Scientist: How does a binder hold a surface where arginines crowd around small, uncharged side chains? That is the problem at this mostly helical site on a MarR family transcriptional regulator.

The target is: MSTNESDAPVHWLAPDEEQSWRAYLRMVTAVQVRTAHDLAELGLSEPDYEVLSTLSEHPEGTSTLHEQAAKMGWSRSRLSRHASRMEARELIRRAPDPNDGRGCLLVLTATGWDTLREAAPTHVASVRRHFVDRLTPDELAALHRIAEKLSEAP

The starting design, a 92-residue minibinder, is: MSKEEFVEELIKEAFKAFDEAEEAIDEYFEEVVKKGVSGKIARKYYRKLLRLYRKVLRLYKKSGVENEDFEDTLSEIAQLMAKPLRIVLMFQ

Predicted structure:
Amino acid sequence: MSTNESDAPVHWLAPDEEQSWRAYLRMVTAVQVRTAHDLAELGLSEPDYEVLSTLSEHPEGTSTLHEQAAKMGWSRSRLSRHASRMEARELIRRAPDPNDGRGCLLVLTATGWDTLREAAPTHVASVRRHFVDRLTPDELAALHRIAEKLSEAP
Amino acid sequence: MSKEEFVEELIKEAFKAFDEAEEAIDEYFEEVVKKGVSGKIARKYYRKLLRLYRKVLRLYKKSGVENEDFEDTLSEIAQLMAKPLRIVLMFQ
């Protein structure tokens, strides 16, 4: 029998609810680990790939550091440090922001574009193998609805 | 050394601790790939991340100031801790 530190009664999960919760946790871990492993074989971390792919969605492969950090849910300081490591690997470069003297732009280099082009097919295949292709169309649609529901603030 | 320079040095140490936390997550993932999901592996890396989190707390306290870089670093290590913690809690 489990209790918490408060005197209030605990509304414990029913067995089927607990099974679903544990399955969700195991699924999240297994999928993330497998896709990250496949990227690592290409010499890329998940954040490396996220920066490359999201920059590629912008004209000229360019976004402000501020907008990129916000998109990743990161502090500007964390992204700035990560960007410096990516810059040292010639995947991106910084440029002055002509519209904000205090800010900077992150720009995909030719090497960054080439790296993404080589990695993207493998990453898509990884997502297919470890996630998409293991689900029926109905399951994938249900997951989409579940994800939208749970991503909303309660 | 000025107070500002002292705080900046502590912030650099906090950033280094975060880099170590990221490396620990990479190691956790590699071990899970090799050995599968297990409470023992998750607890090992949760403890390592917790030590790094506590190190940043000590650096922050030592700085004597309120500072966004320390707060963000703590939050970011906590986000990494959640990855093995999910599994640790599953096996309790």
């Amino acid at each position: 029998m489990s209790t918490n530190e408060s005197d209030a009664p605990v509304h414990w999960l029913a067995p089927d609810e607990e099974q679903s919760w544990r399955a969700y946790l195991r699924m999240v871990t297994a999928v993330q680990v497998r896709t990250a492993h496949d990227l690592a074989e290409l010499g890329l971390s998940e954040p490396d790939y996220e920066v490359l792919s999201t920059l590629s969605e912008h004209p000229e492969g360019t976004s402000t550091l501020h907008e990129q950090a916000a998109k990743m849910g990161w502090s500007r300081s964390r992204l700035s440090r990560h960007a410096s490591r990516m810059e040292a690997r010639e995947l991106i470069r910084r440029a002055p922001d002509p519209n904000d003297g205090r800010g900077c732009l992150l720009v995909l280099t030719a090497t960054g574009w080439d790296t993404l082009r080589e990695a993207a097919p493998t990453h898509v295949a990884s997502v297919r193998r470890h996630f998409v292709d293991r689900l029926t169309p109905d399951e994938l649609a249900a997951l989409h609805r579940i994800a939208e529901k749970l991503s909303e603030a309660p | 050394m000025s107070k500002e320079e002292f705080v900046e040095e502590l912030i650099k140490e906090a950033f280094k601790a975060f880099d170590e936390a990221e490396e620990a997550i990479d190691e956790y993932f590699e071990e899970v790939v090799k050995k599968g999901v297990s409470g023992k592996i998750a607890r090992k890396y949760y403890r390592k991340l917790l030590r790094l989190y506590r190190k940043v707390l000590r650096l922050y306290k030592k700085s004597g100031v309120e500072n966004e870089d320390f707060e963000d670093t703590l939050s970011e290590i906590a986000q990494l801790m959640a990855k093995p913690l999910r599994i640790v809690l599953m096996f309790q």

Colleague: It has to suit both charged and nonpolar groups. Every structure and outcome here is computed, with no binding measurements behind it. Each variant is built on and compared with the best design so far, the reference.

Scientist: The binder's F15, in helix 1, rests against target R81. Can F15D be regarded as beneficial for engaging the target?

Colleague: No, it is predicted to be detrimental, and the binder has no reliable placement. An acid might seem to suit arginine, but the ring's broad surface probably matters more here.

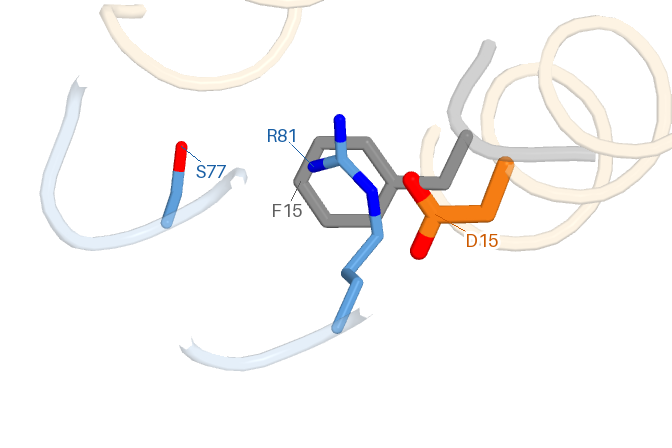
F15D near target S77 and R81, with the old side chain gray, the new one orange and target residues blue. These views use one predicted model apiece and draw its polar contacts as dashes; a bond that most other predictions lack is treated as absent in the text.

Scientist: Binder V33, also in helix 1, touches the target's own V33 and H37. Would V33F hurt how the binder sticks?

Colleague: No, it is predicted to help greatly, and this becomes the reference. Phenylalanine keeps those contacts and adds target R34, probably covering surface that valine cannot reach.

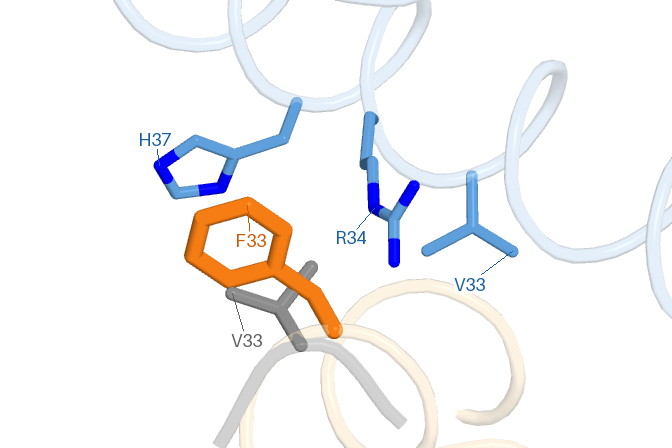
V33F beside target V33, R34 and H37.

Scientist: Binder E22 forms salt bridges with target R78 and R85. In helix 3, D69 grazes target S77, while M90 lies against target R22, L25 and R26, with a backbone hydrogen bond to R22. Would E22K, D69E and M90Q together strengthen the grip?

Colleague: No, the predicted grip is far weaker, with no dependable bound arrangement. Lysine facing arginines is a plausible cause, though the substitutions are not separated.

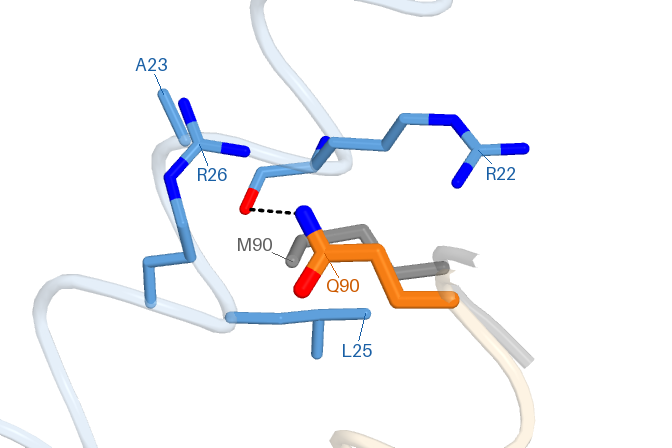
M90Q beside target R22, L25 and R26.

Scientist: Binder F29, in helix 1, meets target Q32, V33 and A36, and F33 covers target V33, R34 and H37. L57, in helix 2, has no lasting contact. Will the target be bound less tightly after F29I, F33V and L57R?

Colleague: Yes, far less tightly in the prediction, and the binder's position becomes uncertain. Undoing V33F probably contributes, and arginine might disturb the binder's own packing.

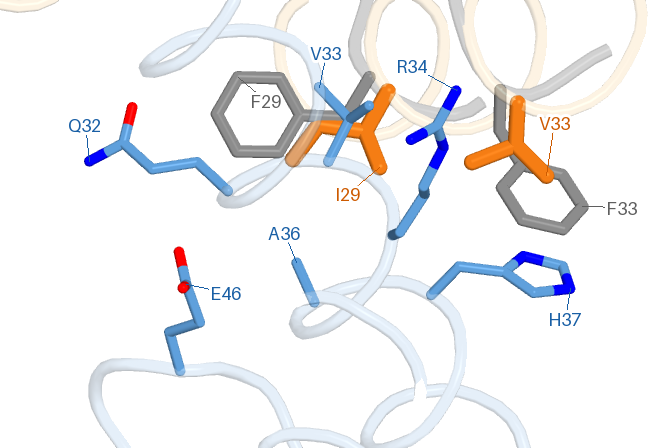
F29I and F33V near target Q32, V33, R34, A36 and H37.

Scientist: Take those same rings, plus binder F91, which brushes target R22. Does combining F29L, F33R and F91I leave affinity intact?

Colleague: No, predicted affinity drops sharply. L29 keeps only target V33. R33 touches target V33 and hydrogen-bonds to H37 but loses R34, while I91 still brushes target R22. Binder V37 also leaves target T29. The new hydrogen bond apparently cannot repay the combined loss of packing.

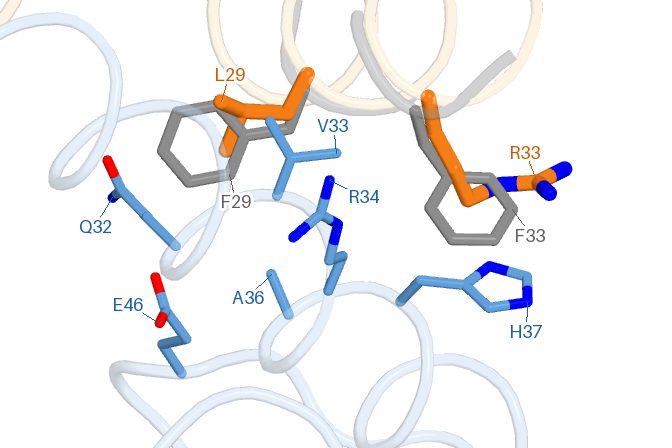
F33R and F29L near target Q32, V33, R34, A36 and H37.

Scientist: In the reference, that V37 sits in a binder loop against target T29. Does V37I represent an improvement?

Colleague: Yes, a predicted improvement, and it is carried forward. I37 touches target R26 and A30 as well as T29. The extra carbon probably extends the packing while preserving valine's branched shape.

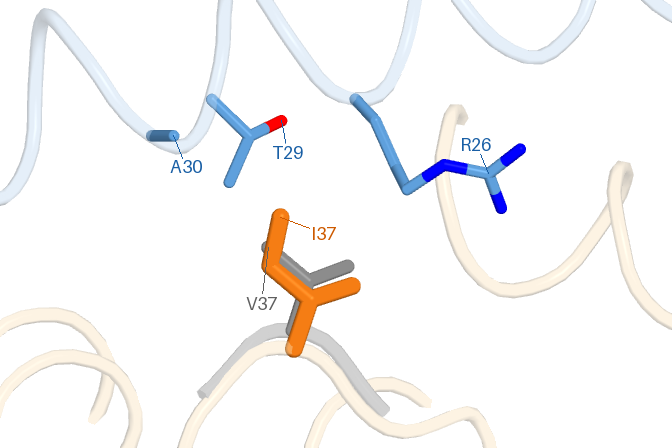
V37I beside target R26, T29 and A30.

Scientist: Binder F33 still lies on target V33, R34 and H37. Can F33V alone be regarded as beneficial?

Colleague: No, it is computed to be detrimental. Valine keeps target V33 and H37 but loses R34, and binder E30 loses its hydrogen bond to target H37. The ring may support neighbouring contacts as well as its own.

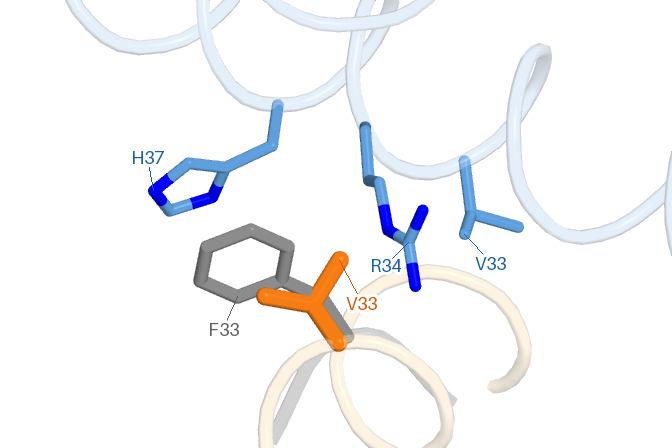
F33V beside target V33, R34 and H37.

Scientist: Binder L49 in helix 2 and I77 in helix 3 make no sustained target contact, whereas M90 meets target R22, L25 and R26. Would L49A, I77S and M90I hurt binding?

Colleague: No, together they are expected to help, and all three enter the reference. Binder A49 and S77 remain without steady partners. I90 keeps the backbone hydrogen bond to target R22 and the packing against R22 and L25, but loses R26. These contacts don't explain the gain, and no single substitution can take the credit.

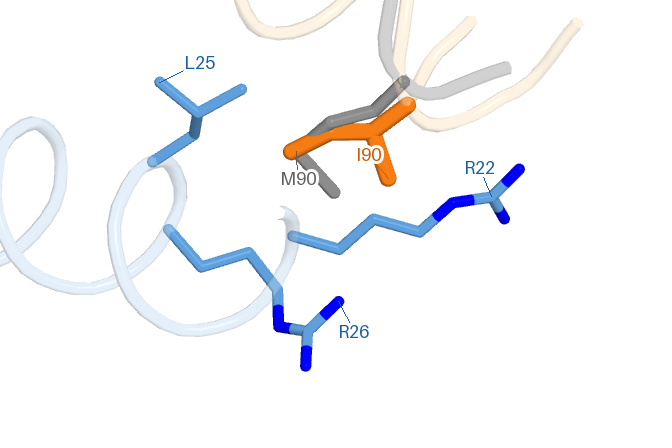
M90I beside target R22, L25 and R26.

Scientist: Binder F29 leans on target Q32, V33 and A36. Would F29G strengthen the grip?

Colleague: No, predicted binding stays roughly where it was, so the reference keeps F29. Glycine only skims target V33. The ring seems to contribute less than its contacts suggest, which also cautions against blaming this position for the earlier combined losses.

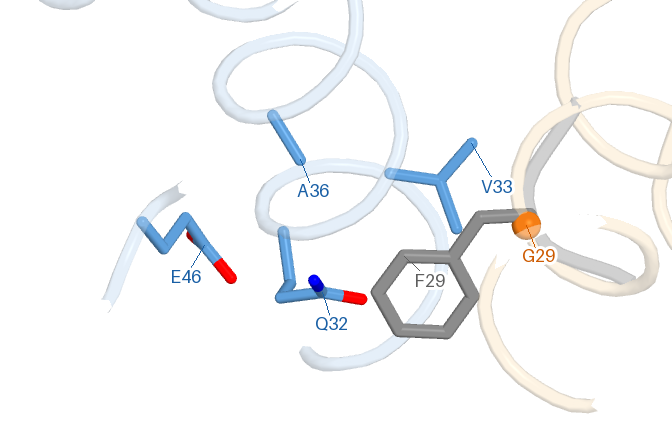
F29G near target Q32, V33 and A36.

Scientist: Back to binder F15, against target R81. Will the target be bound less tightly after F15M?

Colleague: Yes, less tightly, as modelled. Methionine still touches R81, and binder D19 gains a salt bridge to it. A flexible chain may be a poor replacement for a flat ring against arginine's planar, charged end.

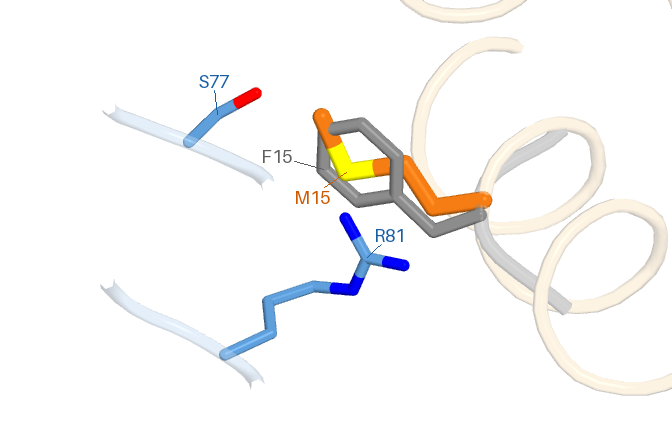
F15M near target S77 and R81.

Scientist: Does F15L, at that same contact with target R81, leave affinity intact?

Colleague: No, computed affinity drops. Leucine also touches R81, and the same D19 bridge appears. With aspartate, methionine and leucine all falling short, the likely preference is for an aromatic face, perhaps through a cation–π interaction.

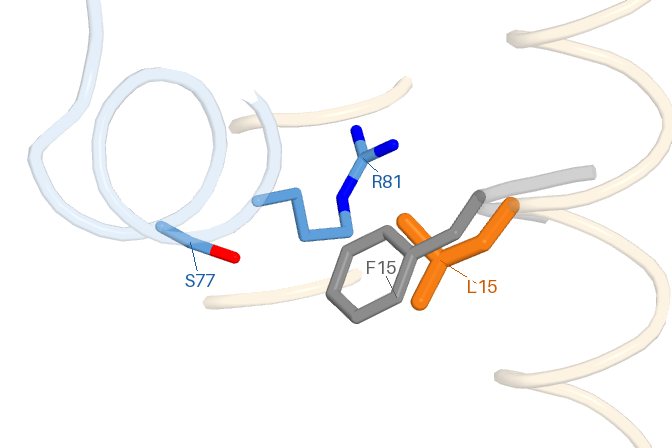
F15L near target S77 and R81.

Scientist: Binder K83, in helix 3, only just reaches target Q32. Does K83N represent an improvement?

Colleague: No, a predicted regression. Asparagine makes the same faint contact, and binder D19 gains a bridge to target R81. However, binder F29 loses target A36 and binder I37 loses target A30. That suggests a small shift in how the binder sits.

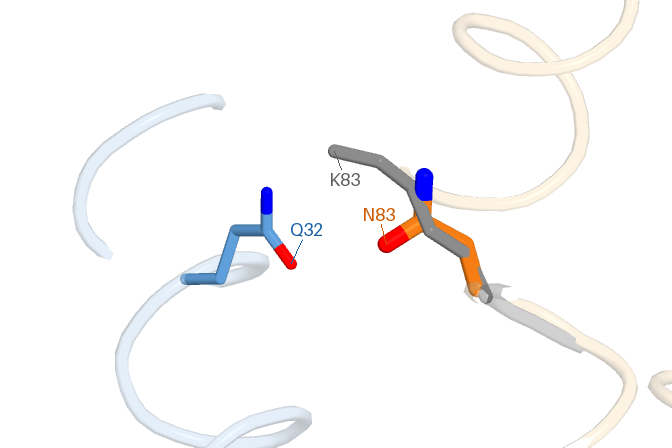
K83N near target Q32.

Scientist: Binder F18, in helix 1, rests on target R78, I37 on target R26, T29 and A30, and K83 grazes target Q32. Can F18R, I37L and K83M together be regarded as beneficial?

Colleague: No, they are predicted to be highly detrimental. R18 brings positive charge near target R81 and R85, L37 keeps only target R26, and M83 has no stable contact. Binder E76 trades its hydrogen bonds to target S75 for salt bridges with R78 and R81. Repulsion and poorer loop packing could both contribute.

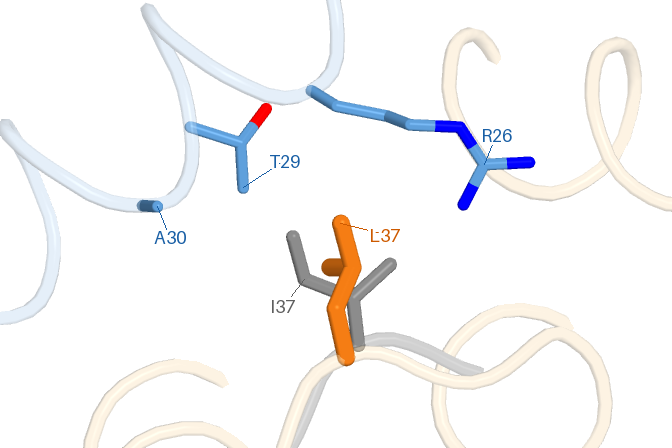
I37L beside target R26, T29 and A30.

Scientist: That E76, in binder helix 3, hydrogen-bonds to the backbone and side chain of target S75 and lies against R78. Would E76L hurt how the binder sticks?

Colleague: Yes, it's predicted to hurt badly. Leucine keeps the R78 contact but cannot make those hydrogen bonds, and a new one from binder D69 to target S77 does not compensate. Glutamate probably anchors this target loop, with a charge that suits the nearby arginines.

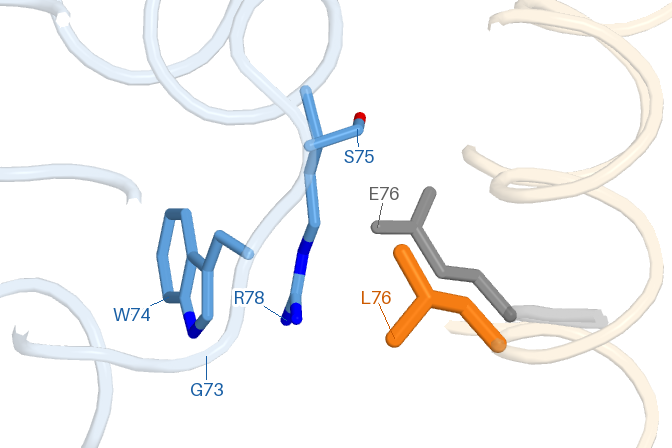
E76L beside target W74, S75 and R78.

Scientist: Binder I87, in helix 3, sits against target T29. Would I87K strengthen the grip?

Colleague: No, the modelled grip weakens greatly, and no convincing complex emerges. Lysine probably puts charge where close packing would strip away its surrounding water.

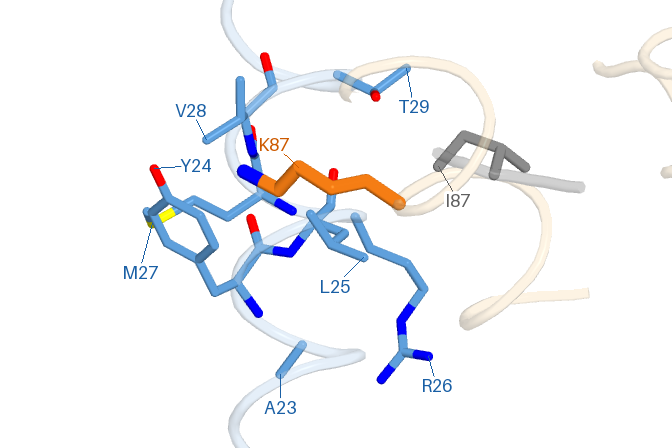
I87K laid onto the reference's pose, near target L25, R26, V28 and T29.

Scientist: Binder D19 forms a salt bridge with target R85, E30 hydrogen-bonds to target H37, and D72 touches target S75. Will the target be bound less tightly after D19P, E30K and D72L?

Colleague: Yes, far less tightly by prediction, with a placement too uncertain to read contacts from. Proline may distort helix 1, and the binder loses negative charge against an arginine-rich site. Their separate effects are unknown.

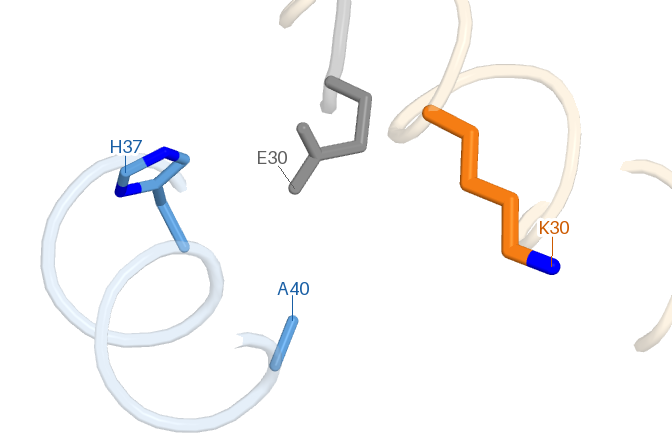
E30K near target H37 and A40.

Scientist: Binder F33 spans target V33, R34 and H37. Does F33I leave affinity intact?

Colleague: No, expected affinity drops. Isoleucine reaches the same residues, so the contacts alone don't explain it. Since valine also falls short, the ring's broad, flat shape may be what fits.

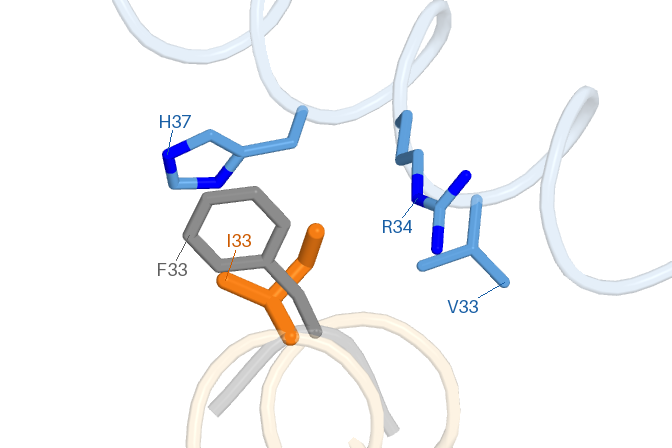
F33I beside target V33, R34 and H37.

Scientist: Return to binder I87, on target T29. Does I87Q represent an improvement?

Colleague: No, a large predicted regression, without a trustworthy bound position. Glutamine is neutral, so charge alone cannot account for both this and I87K. The position more likely needs a compact, nonpolar side chain.

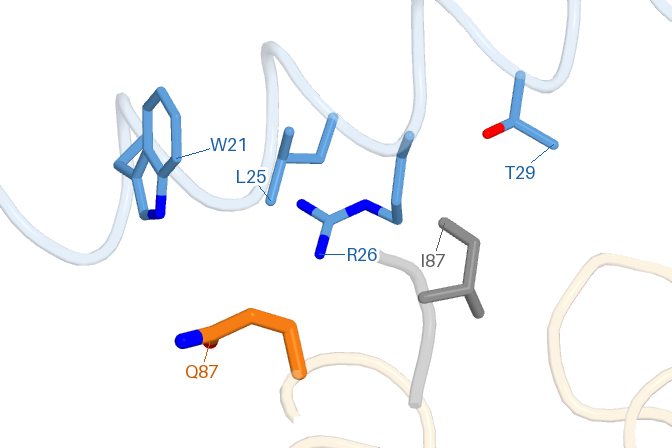
I87Q laid onto the reference's pose, near target W21, L25, R26 and T29.

Scientist: Which design comes out best overall?

Colleague: The one carrying V33F, V37I, L49A, I77S and M90I. It is predicted to bind far better than the start, with a confidently modelled interface.

Its sequence is: MSKEEFVEELIKEAFKAFDEAEEAIDEYFEEVFKKGISGKIARKYYRKALRLYRKVLRLYKKSGVENEDFEDTLSESAQLMAKPLRIVLIFQ

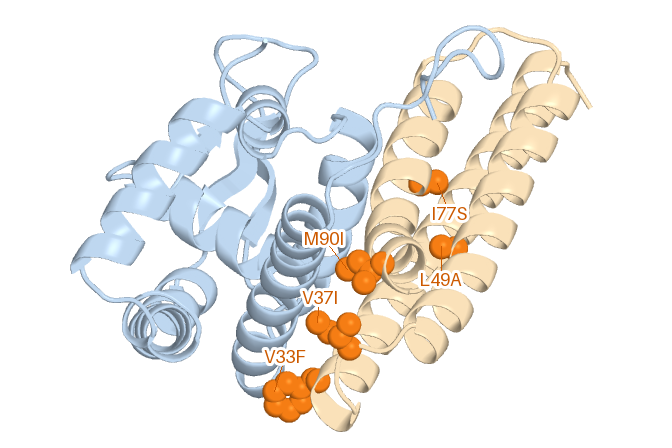
The whole final complex, with the target pale blue, the binder pale orange and side chains that differ from the start as orange spheres.

Scientist: What does this target want from a binder, then?

Colleague: Along the target helix from R22 to H37, the predictions favor nonpolar side chains of particular shapes: phenylalanine at binder position 33, and isoleucines at 37 and 87 around target T29. Binder I90 is supported only as part of a combination, and F29 can lose its ring with little predicted effect.

Around the target's S75, R78, R81 and R85, they favor rings and acids. That means an aromatic at binder position 15 and glutamate at 76 to hydrogen-bond with the target loop. Binder F18, D19 and E22 also suit these arginines, though they change only alongside other residues.

The predictions argue against replacing the rings at binder positions 15 and 33 with aliphatic chains, putting long polar residues at 87, making 76 nonpolar, or shortening K83 to asparagine. Less directly, they also disfavor adding positive charge opposite the target's arginines.